How can a nanobody grip a surface where oily side chains lie among charged and polar ones? The target, a Candida glabrata protein encoded on chromosome L, poses this problem across helices, strands and loops. Covering its hydrocarbon can pay, but polar groups stripped of water need new partners.

Target sequence: MEYKDLLRVSDFIGSTLFIEIDDDRSLQGILVAVDCQMNLLLDHVHEHTKSIGSRTLGLVSVPQYTIKNIKISQAKFNALVDFKKELQRNIV

Starting nanobody: QVQLVESGGGLVQAGGSLKVSCAASGRTFSIKLMAWFRQAPGKEREFVSGISRSGSTYYADSVKGRFTISRDNTKNTVSLQMDSLKPEDTAVYYCAAALFLFGDYMPEGLFDYWGQGTQVTVSS

Here is the predicted structure of the unmutated complex.
Amino acid sequence: MEYKDLLRVSDFIGSTLFIEIDDDRSLQGILVAVDCQMNLLLDHVHEHTKSIGSRTLGLVSVPQYTIKNIKISQAKFNALVDFKKELQRNIV
Amino acid sequence: QVQLVESGGGLVQAGGSLKVSCAASGRTFSIKLMAWFRQAPGKEREFVSGISRSGSTYYADSVKGRFTISRDNTKNTVSLQMDSLKPEDTAVYYCAAALFLFGDYMPEGLFDYWGQGTQVTVSS
């Protein structure tokens, strides 16, 4: 039985993600790639560590196993869903 | 790679109870969330319940208070206890696994691995 995929992780490429690493660390950055092991490559990364504060990083590869949670704004998520629906409706 | 196998489906009368189970094998350490989806004839597949690696549980509004998800980490098994069953609960129930948590968003396209499904039929 097949189902329609609305969104996959690769559909978030170009979106700003908020990534929870542990209770003390989080990352904010733009998703630019996903590898075959589902590791995420983020650019324009800001890292926040409760004990240290914030710092700016450039391009960061984030191993899949280290990621506790991923957040995206509701507005961006809704826009991606709407775009995906329009694309599927226009497939010839 | 992860494999998921459902079991425990069947026929039950309205008001009855049924437990479905999902056994995961393979690279189970990578799994962040296991969930149940269901698809009734002529309907789109919908999220039913999920449980994260940390033990947080999630339920669709239509099943809250009636269904209970649990996990046995020693057996890599997730179970869904379904009580007070209604004919509207009739569906194929699918086990699914995701490599990421996205807060409380449970779109089916973010689940990377799927079982073959088990039929649950609730008669009146």
């Amino acid at each position: 039985m097949e189902y329609k995929d609305l969104l996959r992780v690769s559909d978030f490429i170009g979106s700003t993600l908020f990534i929870e690493i542990d209770d003390d660390r989080s990352l904010q950055g733009i998703l630019v790639a996903v590898d075959c092991q589902m590791n995420l490559l983020l650019d324009h990364v800001h890292e926040h560590t409760k004990s240290i504060g914030s710092r700016t990083l450039g391009l960061v590869s984030v191993p899949q196993y280290t990621i506790k949670n991923i957040k995206i704004s509701q507005a961006k998520f809704n826009a991606l869903v709407d775009f995906k629906k329009e694309l599927q409706r226009n497939i010839v | 790679q992860v494999q998921l196998v459902e079991s425990g489906g069947g026929l039950v009368q309205a008001g009855g109870s049924l437990k479905v189970s999902c056994a995961a094998s393979g690279r189970t350490f990578s799994i962040k969330l296991m969930a149940w989806f269901r698809q009734a004839p002529g309907k789109e597949r919908e999220f039913v319940s999920g449980i994260s690696r940390s033990g947080s549980t999630y339920y669709a509004d239509s099943v809250k208070g009636r269904f209970t998800i649990s996990r046995d980490n020693t057996k890599n098994t997730v179970s869904l206890q379904m009580d007070s069953l209604k004919p509207e609960d009739t569906a194929v129930y699918y086990c699914a696994a995701a490599l990421f948590l996205f807060g409380d968003y449970m779109p089916e396209g973010l689940f990377d691995y799927w079982g073959q499904g088990t039929q649950v039929t609730v008669s009146s």

Every structure and binding outcome here comes from computation, with nothing measured. Numbering is sequential along each chain, without an antibody scheme. Each step makes replacements in the incumbent, the best nanobody so far. Positions 29 to 32 lie in its CDR1 loop, and 99 to 112 in CDR3.

## Step 1: position 101

Binder Leu101 rests against target Asn69 and shares a backbone hydrogen bond with Ile70. What does p.Leu101Lys do?

It is predicted to bind more tightly and becomes the incumbent. The packing disappears, the backbone bond stays, and binder Gly103 adds its own to target Ile70. Lysine may suit these polar surroundings better than leucine.

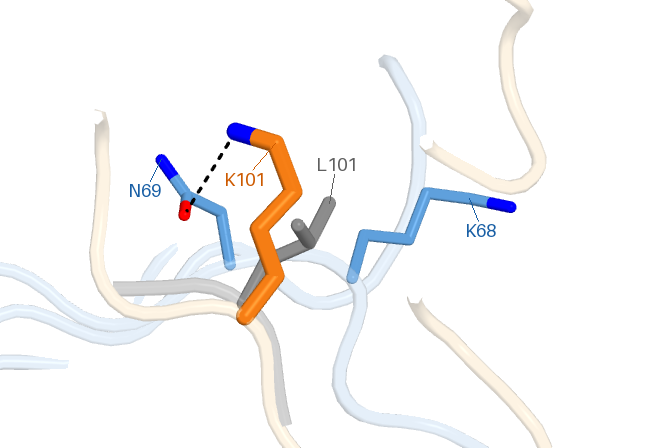
The replacement p.Leu101Lys near Lys68 and Asn69, with the old side chain gray, the new one orange and target residues blue. Only one of the repeated predictions is pictured each time, with dashes for its possible hydrogen bonds; a bond that most other predictions lack is treated as absent in the text.

## Step 2: position 103

Binder Gly103 hydrogen-bonds through its backbone to target Asn69 and Ile70. How does p.Gly103Tyr fare?

The variant is inferior by the score. Tyrosine packs on target Asn69 and Lys71 and keeps the Ile70 bond, but loses the one to Asn69. Packing a ring against polar residues may be poor compensation.

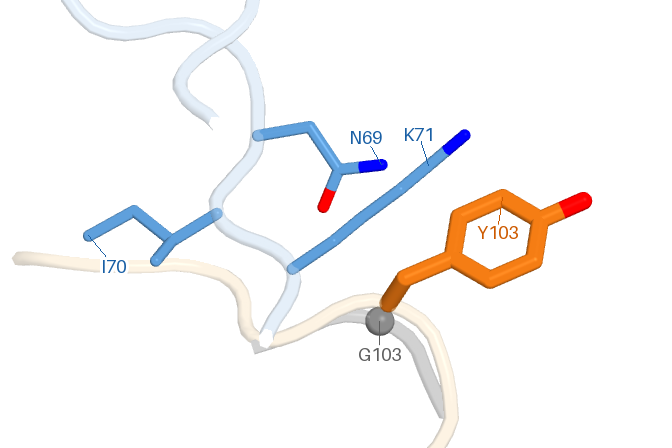
Close-up of p.Gly103Tyr with target Asn69, Ile70 and Lys71.

## Step 3: position 100

Binder Phe100 nestles among target Val9, Met38, Leu40, Gln64, Ile67 and Ile70. What follows from p.Phe100Val?

Predicted binding weakens. Valine reaches only Met38 and Ile70, so it is probably too short to fill this largely hydrophobic pocket.

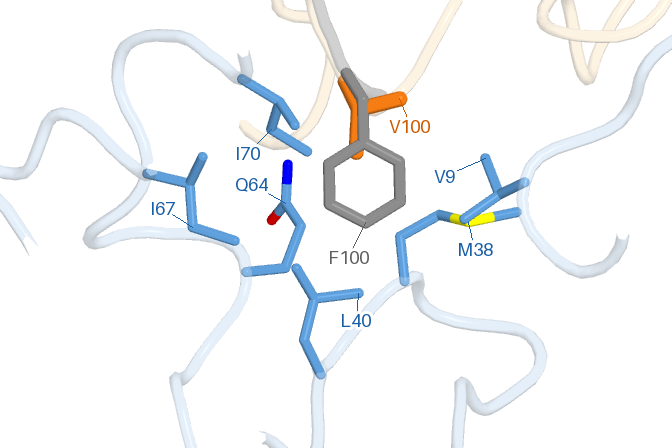
The replacement p.Phe100Val amid target Val9, Met38, Leu40, Gln64, Ile67 and Ile70.

## Step 4: positions 32 and 109

Binder Lys32 packs on target Tyr65 and hydrogen-bonds to its backbone, while Gly109 shares a backbone bond with target Asp5. What if p.Lys32Asn and p.Gly109Ser come together?

Expected affinity is about unchanged, and the incumbent stays. Asn32 bonds to the backbone of target Ile67, and Ser109 to those of Asp5 and Leu7. Gains and losses may cancel, though the separate effects are unknown.

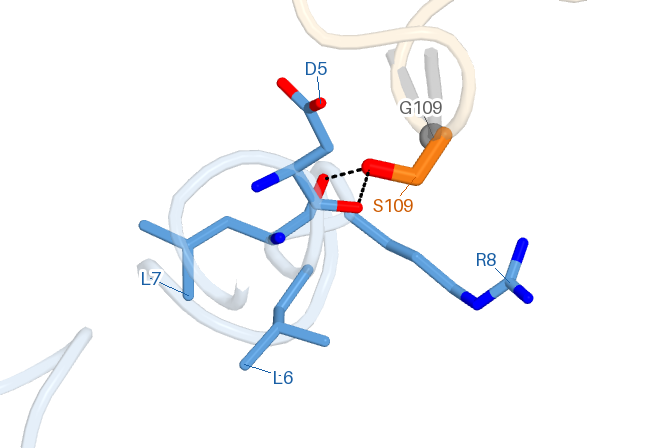
Close-up of p.Gly109Ser with target Asp5, Leu6, Leu7 and Arg8.

## Step 5: position 102

Binder Phe102 lies against target Val9, Phe12 and Ile70. How does the site receive p.Phe102Asp?

The design is far inferior by the score, and no reliable binding arrangement emerges. Burying a carboxylate among hydrophobic side chains is probably costly.

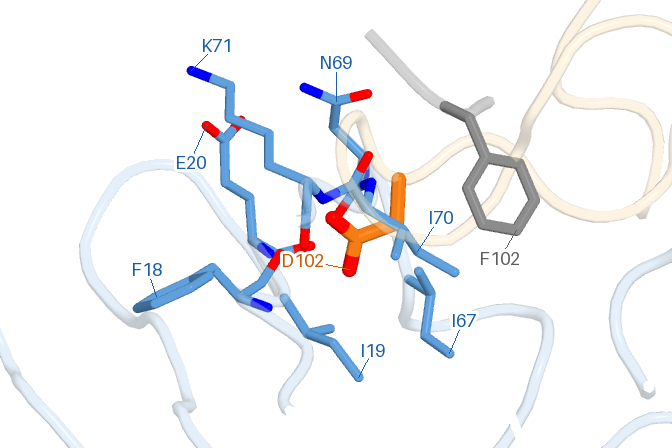
The p.Phe102Asp variant laid onto the earlier pose, with target Phe18, Ile19, Glu20, Ile67, Asn69, Ile70 and Lys71.

## Step 6: position 102

Would the neutral amide of p.Phe102Asn serve where binder Phe102 meets target Val9, Phe12 and Ile70?

Binding is predicted to be much weaker, again without a trustworthy pose. Charge alone therefore seems not to explain step 5: both small polar residues give up the ring's hydrophobic surface.

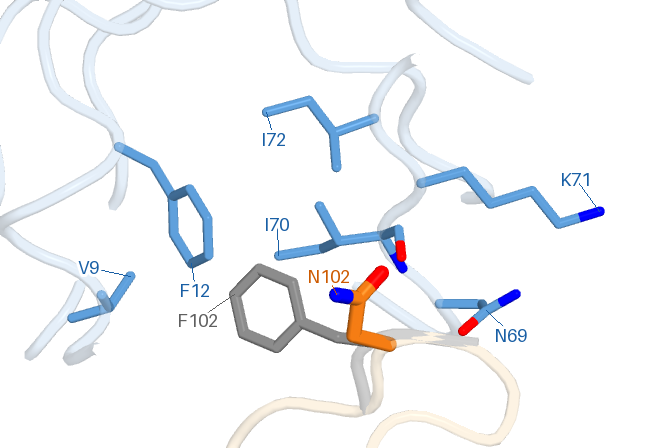
The p.Phe102Asn variant laid onto the earlier pose, with target Val9, Phe12, Asn69, Ile70, Lys71 and Ile72.

## Step 7: position 107

Binder Pro107 only grazes target Lys4 and Asp5. What comes of p.Pro107Phe?

This replacement is expected to enhance affinity and joins the incumbent. The ring packs on target Lys4, Leu7, Phe12 and Phe77. Covering that hydrophobic patch apparently outweighs losing binder Gly109's bond to target Asp5 and binder Leu110's packing on Arg8.

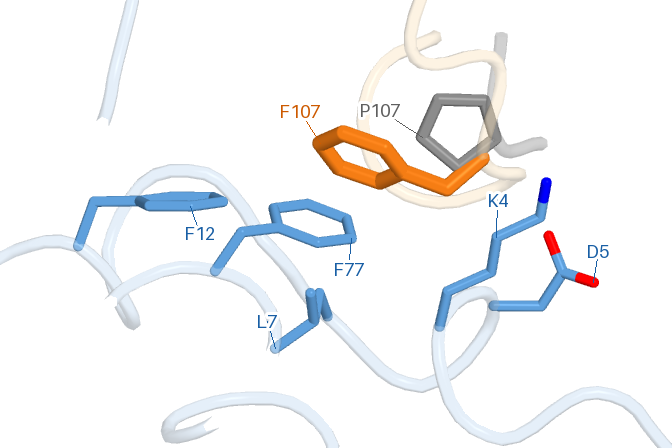
The replacement p.Pro107Phe beside target Lys4, Asp5, Leu7, Phe12 and Phe77.

## Step 8: position 112

Binder Asp112 makes only glancing contact with target Met38. What does reversing its charge with p.Asp112Arg bring?

A large drop in predicted affinity follows. Arginine hydrogen-bonds to target Gln37 and the Cys36 backbone, but binder Ser30 and Lys32 lose their bonds to target Gln64, Tyr65 and Ile67. The longer side chain may lever CDR1 away.

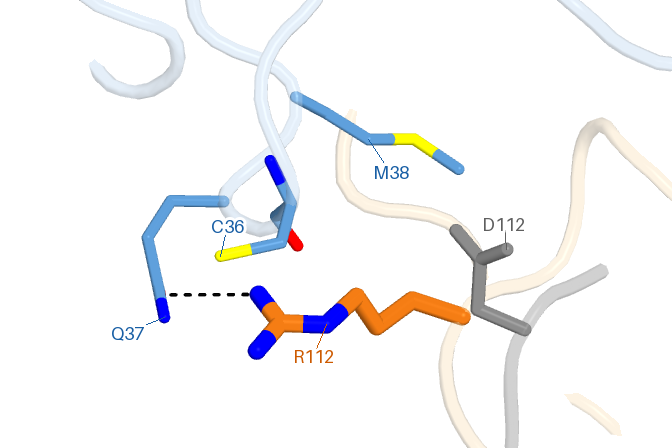
Close-up of p.Asp112Arg with target Cys36, Gln37 and Met38.

## Step 9: positions 30 and 99

Binder Ser30 and Leu99 both hydrogen-bond through their backbones to target Gln64, and Leu99 packs on Met38 and Gln64. How do p.Ser30Asn and p.Leu99Pro fare together?

The pair is predicted to bind much more weakly. Both bonds vanish, although Pro99 keeps the packing and Asn30 brushes target Tyr65. Proline's missing backbone NH could matter, but neither replacement is tested alone.

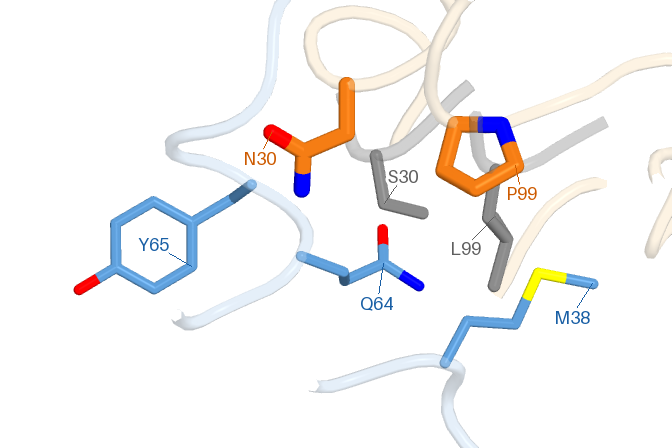
The replacements p.Leu99Pro and p.Ser30Asn near target Met38, Gln64 and Tyr65.

## Step 10: positions 100 and 105

Binder Phe100 occupies its pocket, while Tyr105 hydrogen-bonds to target Gln74 and packs on Phe77. What happens with p.Phe100Met plus p.Tyr105Ile?

By the score, the result is inferior. Methionine retains target Val9, Met38 and Ile70 but misses Leu40, Gln64 and Ile67. Isoleucine keeps Phe77 but cannot bond to Gln74. Either loss could be responsible.

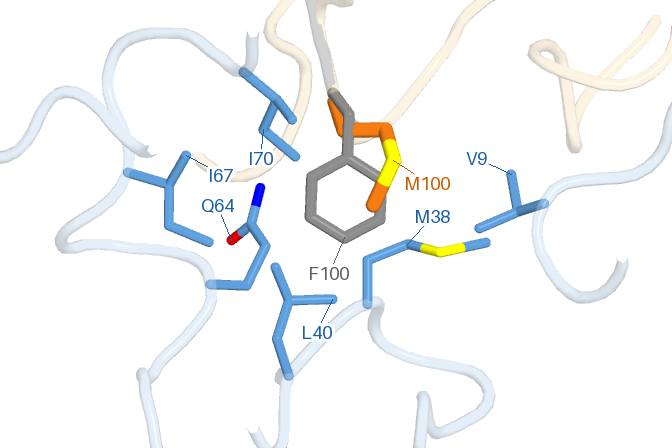
The replacement p.Phe100Met amid target Val9, Met38, Leu40, Gln64, Ile67 and Ile70.

## Step 11: position 102

In the present incumbent, binder Phe102 touches target Phe12, Leu17, Ile70 and Ile72. What does the hydroxyl of p.Phe102Tyr change?

It is expected to reduce affinity, though less than aspartate or asparagine did. The ring holds on to Phe12 and Ile70 but leaves Leu17 and Ile72. This hydrophobic spot seems to disfavor even a polar tip.

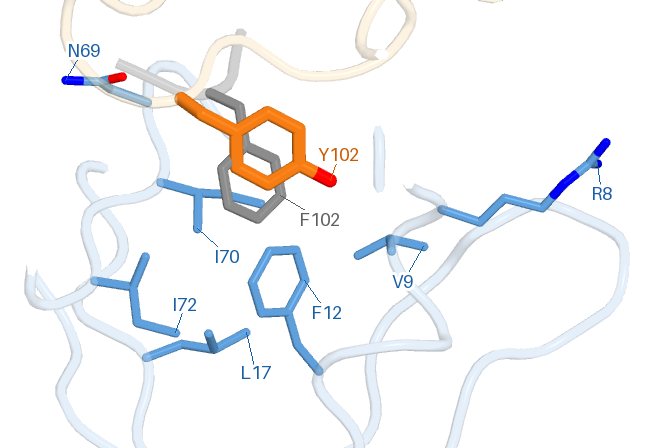
Close-up of p.Phe102Tyr with target Arg8, Val9, Phe12, Leu17, Asn69, Ile70 and Ile72.

## Step 12: position 109

Binder Gly109 now skims target Asp5, Leu7, Arg8 and Val9. How does p.Gly109Ser behave alone?

The variant is predicted to bind more weakly. Serine bonds to the backbones of target Asp5 and Leu7, but binder Phe107 loses contact with Leu7 and Phe12. Serine may displace that ring, which was absent in step 4.

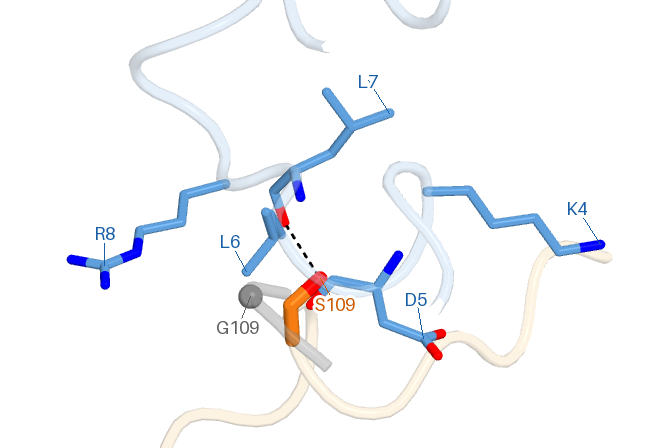
The replacement p.Gly109Ser beside target Lys4, Asp5, Leu6, Leu7 and Arg8.

## Step 13: position 112

What if p.Asp112Tyr puts a neutral ring where binder Asp112 just reaches target Met38?

The design is markedly inferior by the score. Tyrosine packs on target Gln37 and Met38, but the nanobody shifts and loses the same CDR1 bonds as with arginine. Added bulk or the loss of the negative charge could explain both results.

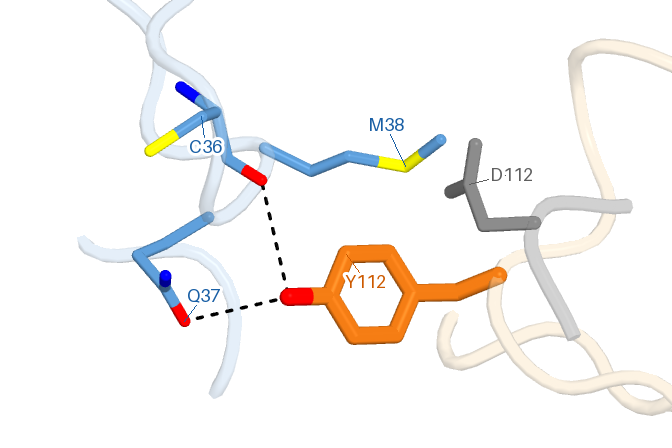
Close-up of p.Asp112Tyr with target Cys36, Gln37 and Met38.

## Step 14: position 109

Binder Gly109 lies lightly against target Asp5, Leu7, Arg8 and Val9. What is the effect of p.Gly109Asp?

Modelled affinity falls sharply. The nanobody moves, aspartate makes only faint contact with target Lys4 through Leu7, and binder Phe107 leaves Lys4. As with serine, a side chain here seems to unsettle the nearby ring.

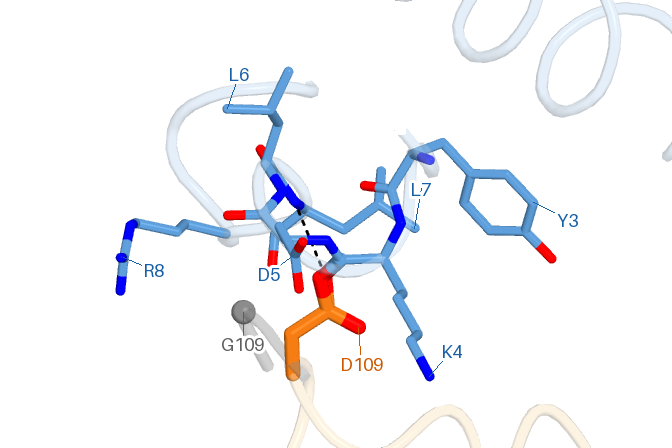
The replacement p.Gly109Asp beside target Tyr3, Lys4, Asp5, Leu6, Leu7 and Arg8.

## Step 15: position 101

Binder Lys101 meets target Ile70 through a backbone hydrogen bond. How does p.Lys101Gly turn out?

Much weaker binding is predicted, although that bond survives. Binder Phe100 loses target Gln64, and binder Lys32 its bond to Tyr65. These changes hardly explain so large a drop; glycine may leave the loop too flexible.

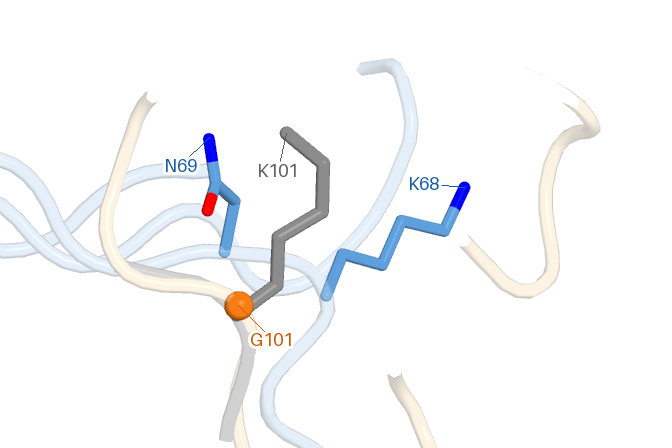
Close-up of p.Lys101Gly with target Lys68 and Asn69.

## Step 16: positions 103 and 108

Binder Gly103 bonds through its backbone to target Asn69 and Ile70, while Glu108 packs on target Asp5 and makes a backbone bond to it. What do p.Gly103Glu and p.Glu108Arg do together?

The pair is superior by the score and enters the incumbent. Glu103 keeps both bonds, adds another to target Asn69 and packs on Lys71, despite approaching the like-charged Glu20. Binder Lys101 also bonds to Asn69. Arg108 retains its contacts and may complement the charge of Asp5, but neither replacement can be credited alone.

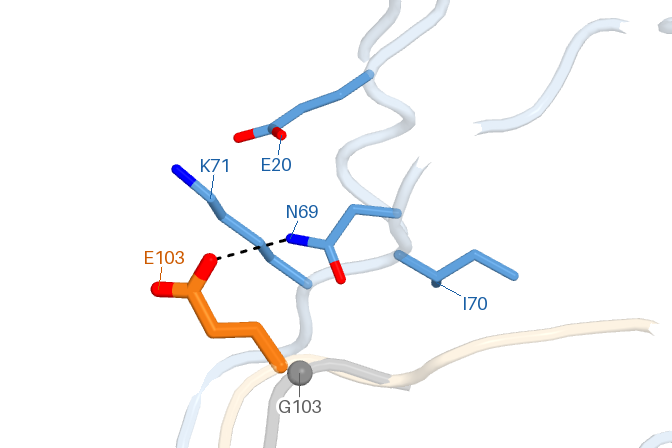
The replacement p.Gly103Glu near target Glu20, Asn69, Ile70 and Lys71.

## Step 17: positions 29 and 99

Binder Phe29 brushes target Tyr65, while Leu99 packs on target Met38 and Gln64 and bonds through its backbone to the latter. What about p.Phe29Ile with p.Leu99His?

Together they are expected to reduce affinity greatly. Ile29 finds no lasting contact, His99 keeps the bond but stops packing on Gln64, and binder Phe107 loses target Lys4 and Leu7. Either replacement might have altered how the loops sit.

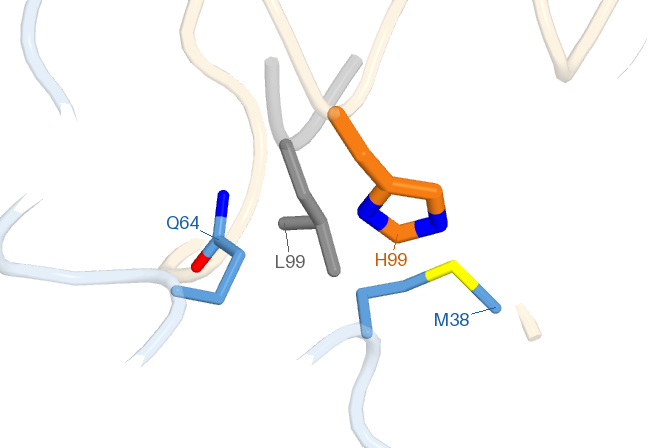
Close-up of p.Leu99His with target Met38 and Gln64.

## What this target wants

The best design carries p.Leu101Lys, p.Gly103Glu, p.Pro107Phe and p.Glu108Arg. It is predicted to bind far more tightly than the starting nanobody, with a confidently modelled interface.

Final nanobody: QVQLVESGGGLVQAGGSLKVSCAASGRTFSIKLMAWFRQAPGKEREFVSGISRSGSTYYADSVKGRFTISRDNTKNTVSLQMDSLKPEDTAVYYCAAALFKFEDYMFRGLFDYWGQGTQVTVSS

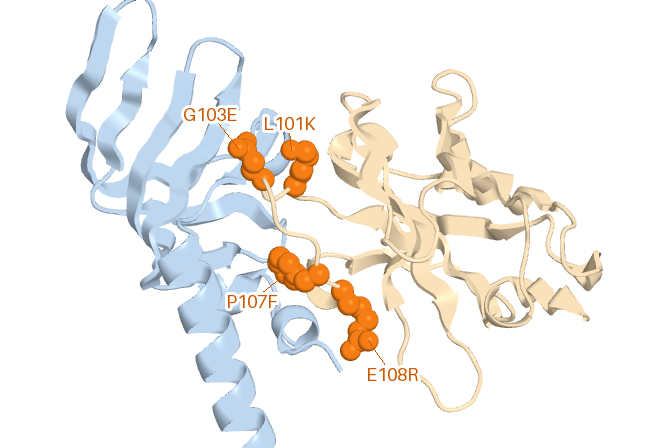
The final complex, with the target pale blue, the binder pale orange and side chains that differ from the start as orange spheres.

The predictions favor phenylalanine at three binder positions: 100 in the pocket around target Met38, Leu40 and Ile67, 102 against Phe12 and Ile70, and 107 over Leu7, Phe12 and Phe77. Along the target strand at Asn69 and Ile70, they favor backbone hydrogen bonds and long polar side chains, with lysine at binder 101 and glutamate at 103, the latter tested only alongside arginine at 108.

Binder Ser30, Lys32 and Leu99 hold the region around target Gln64 and Tyr65, and binder Tyr105 covers Phe77. These seem worth keeping, though they were changed only in paired replacements.

The predictions argue against a small side chain at binder 100, glycine at 101, polar groups at 102, tyrosine at 103 and bulky replacements for Asp112. With Phe107 present, they favor leaving 109 as glycine. New contacts often bring no predicted gain here when established ones are lost.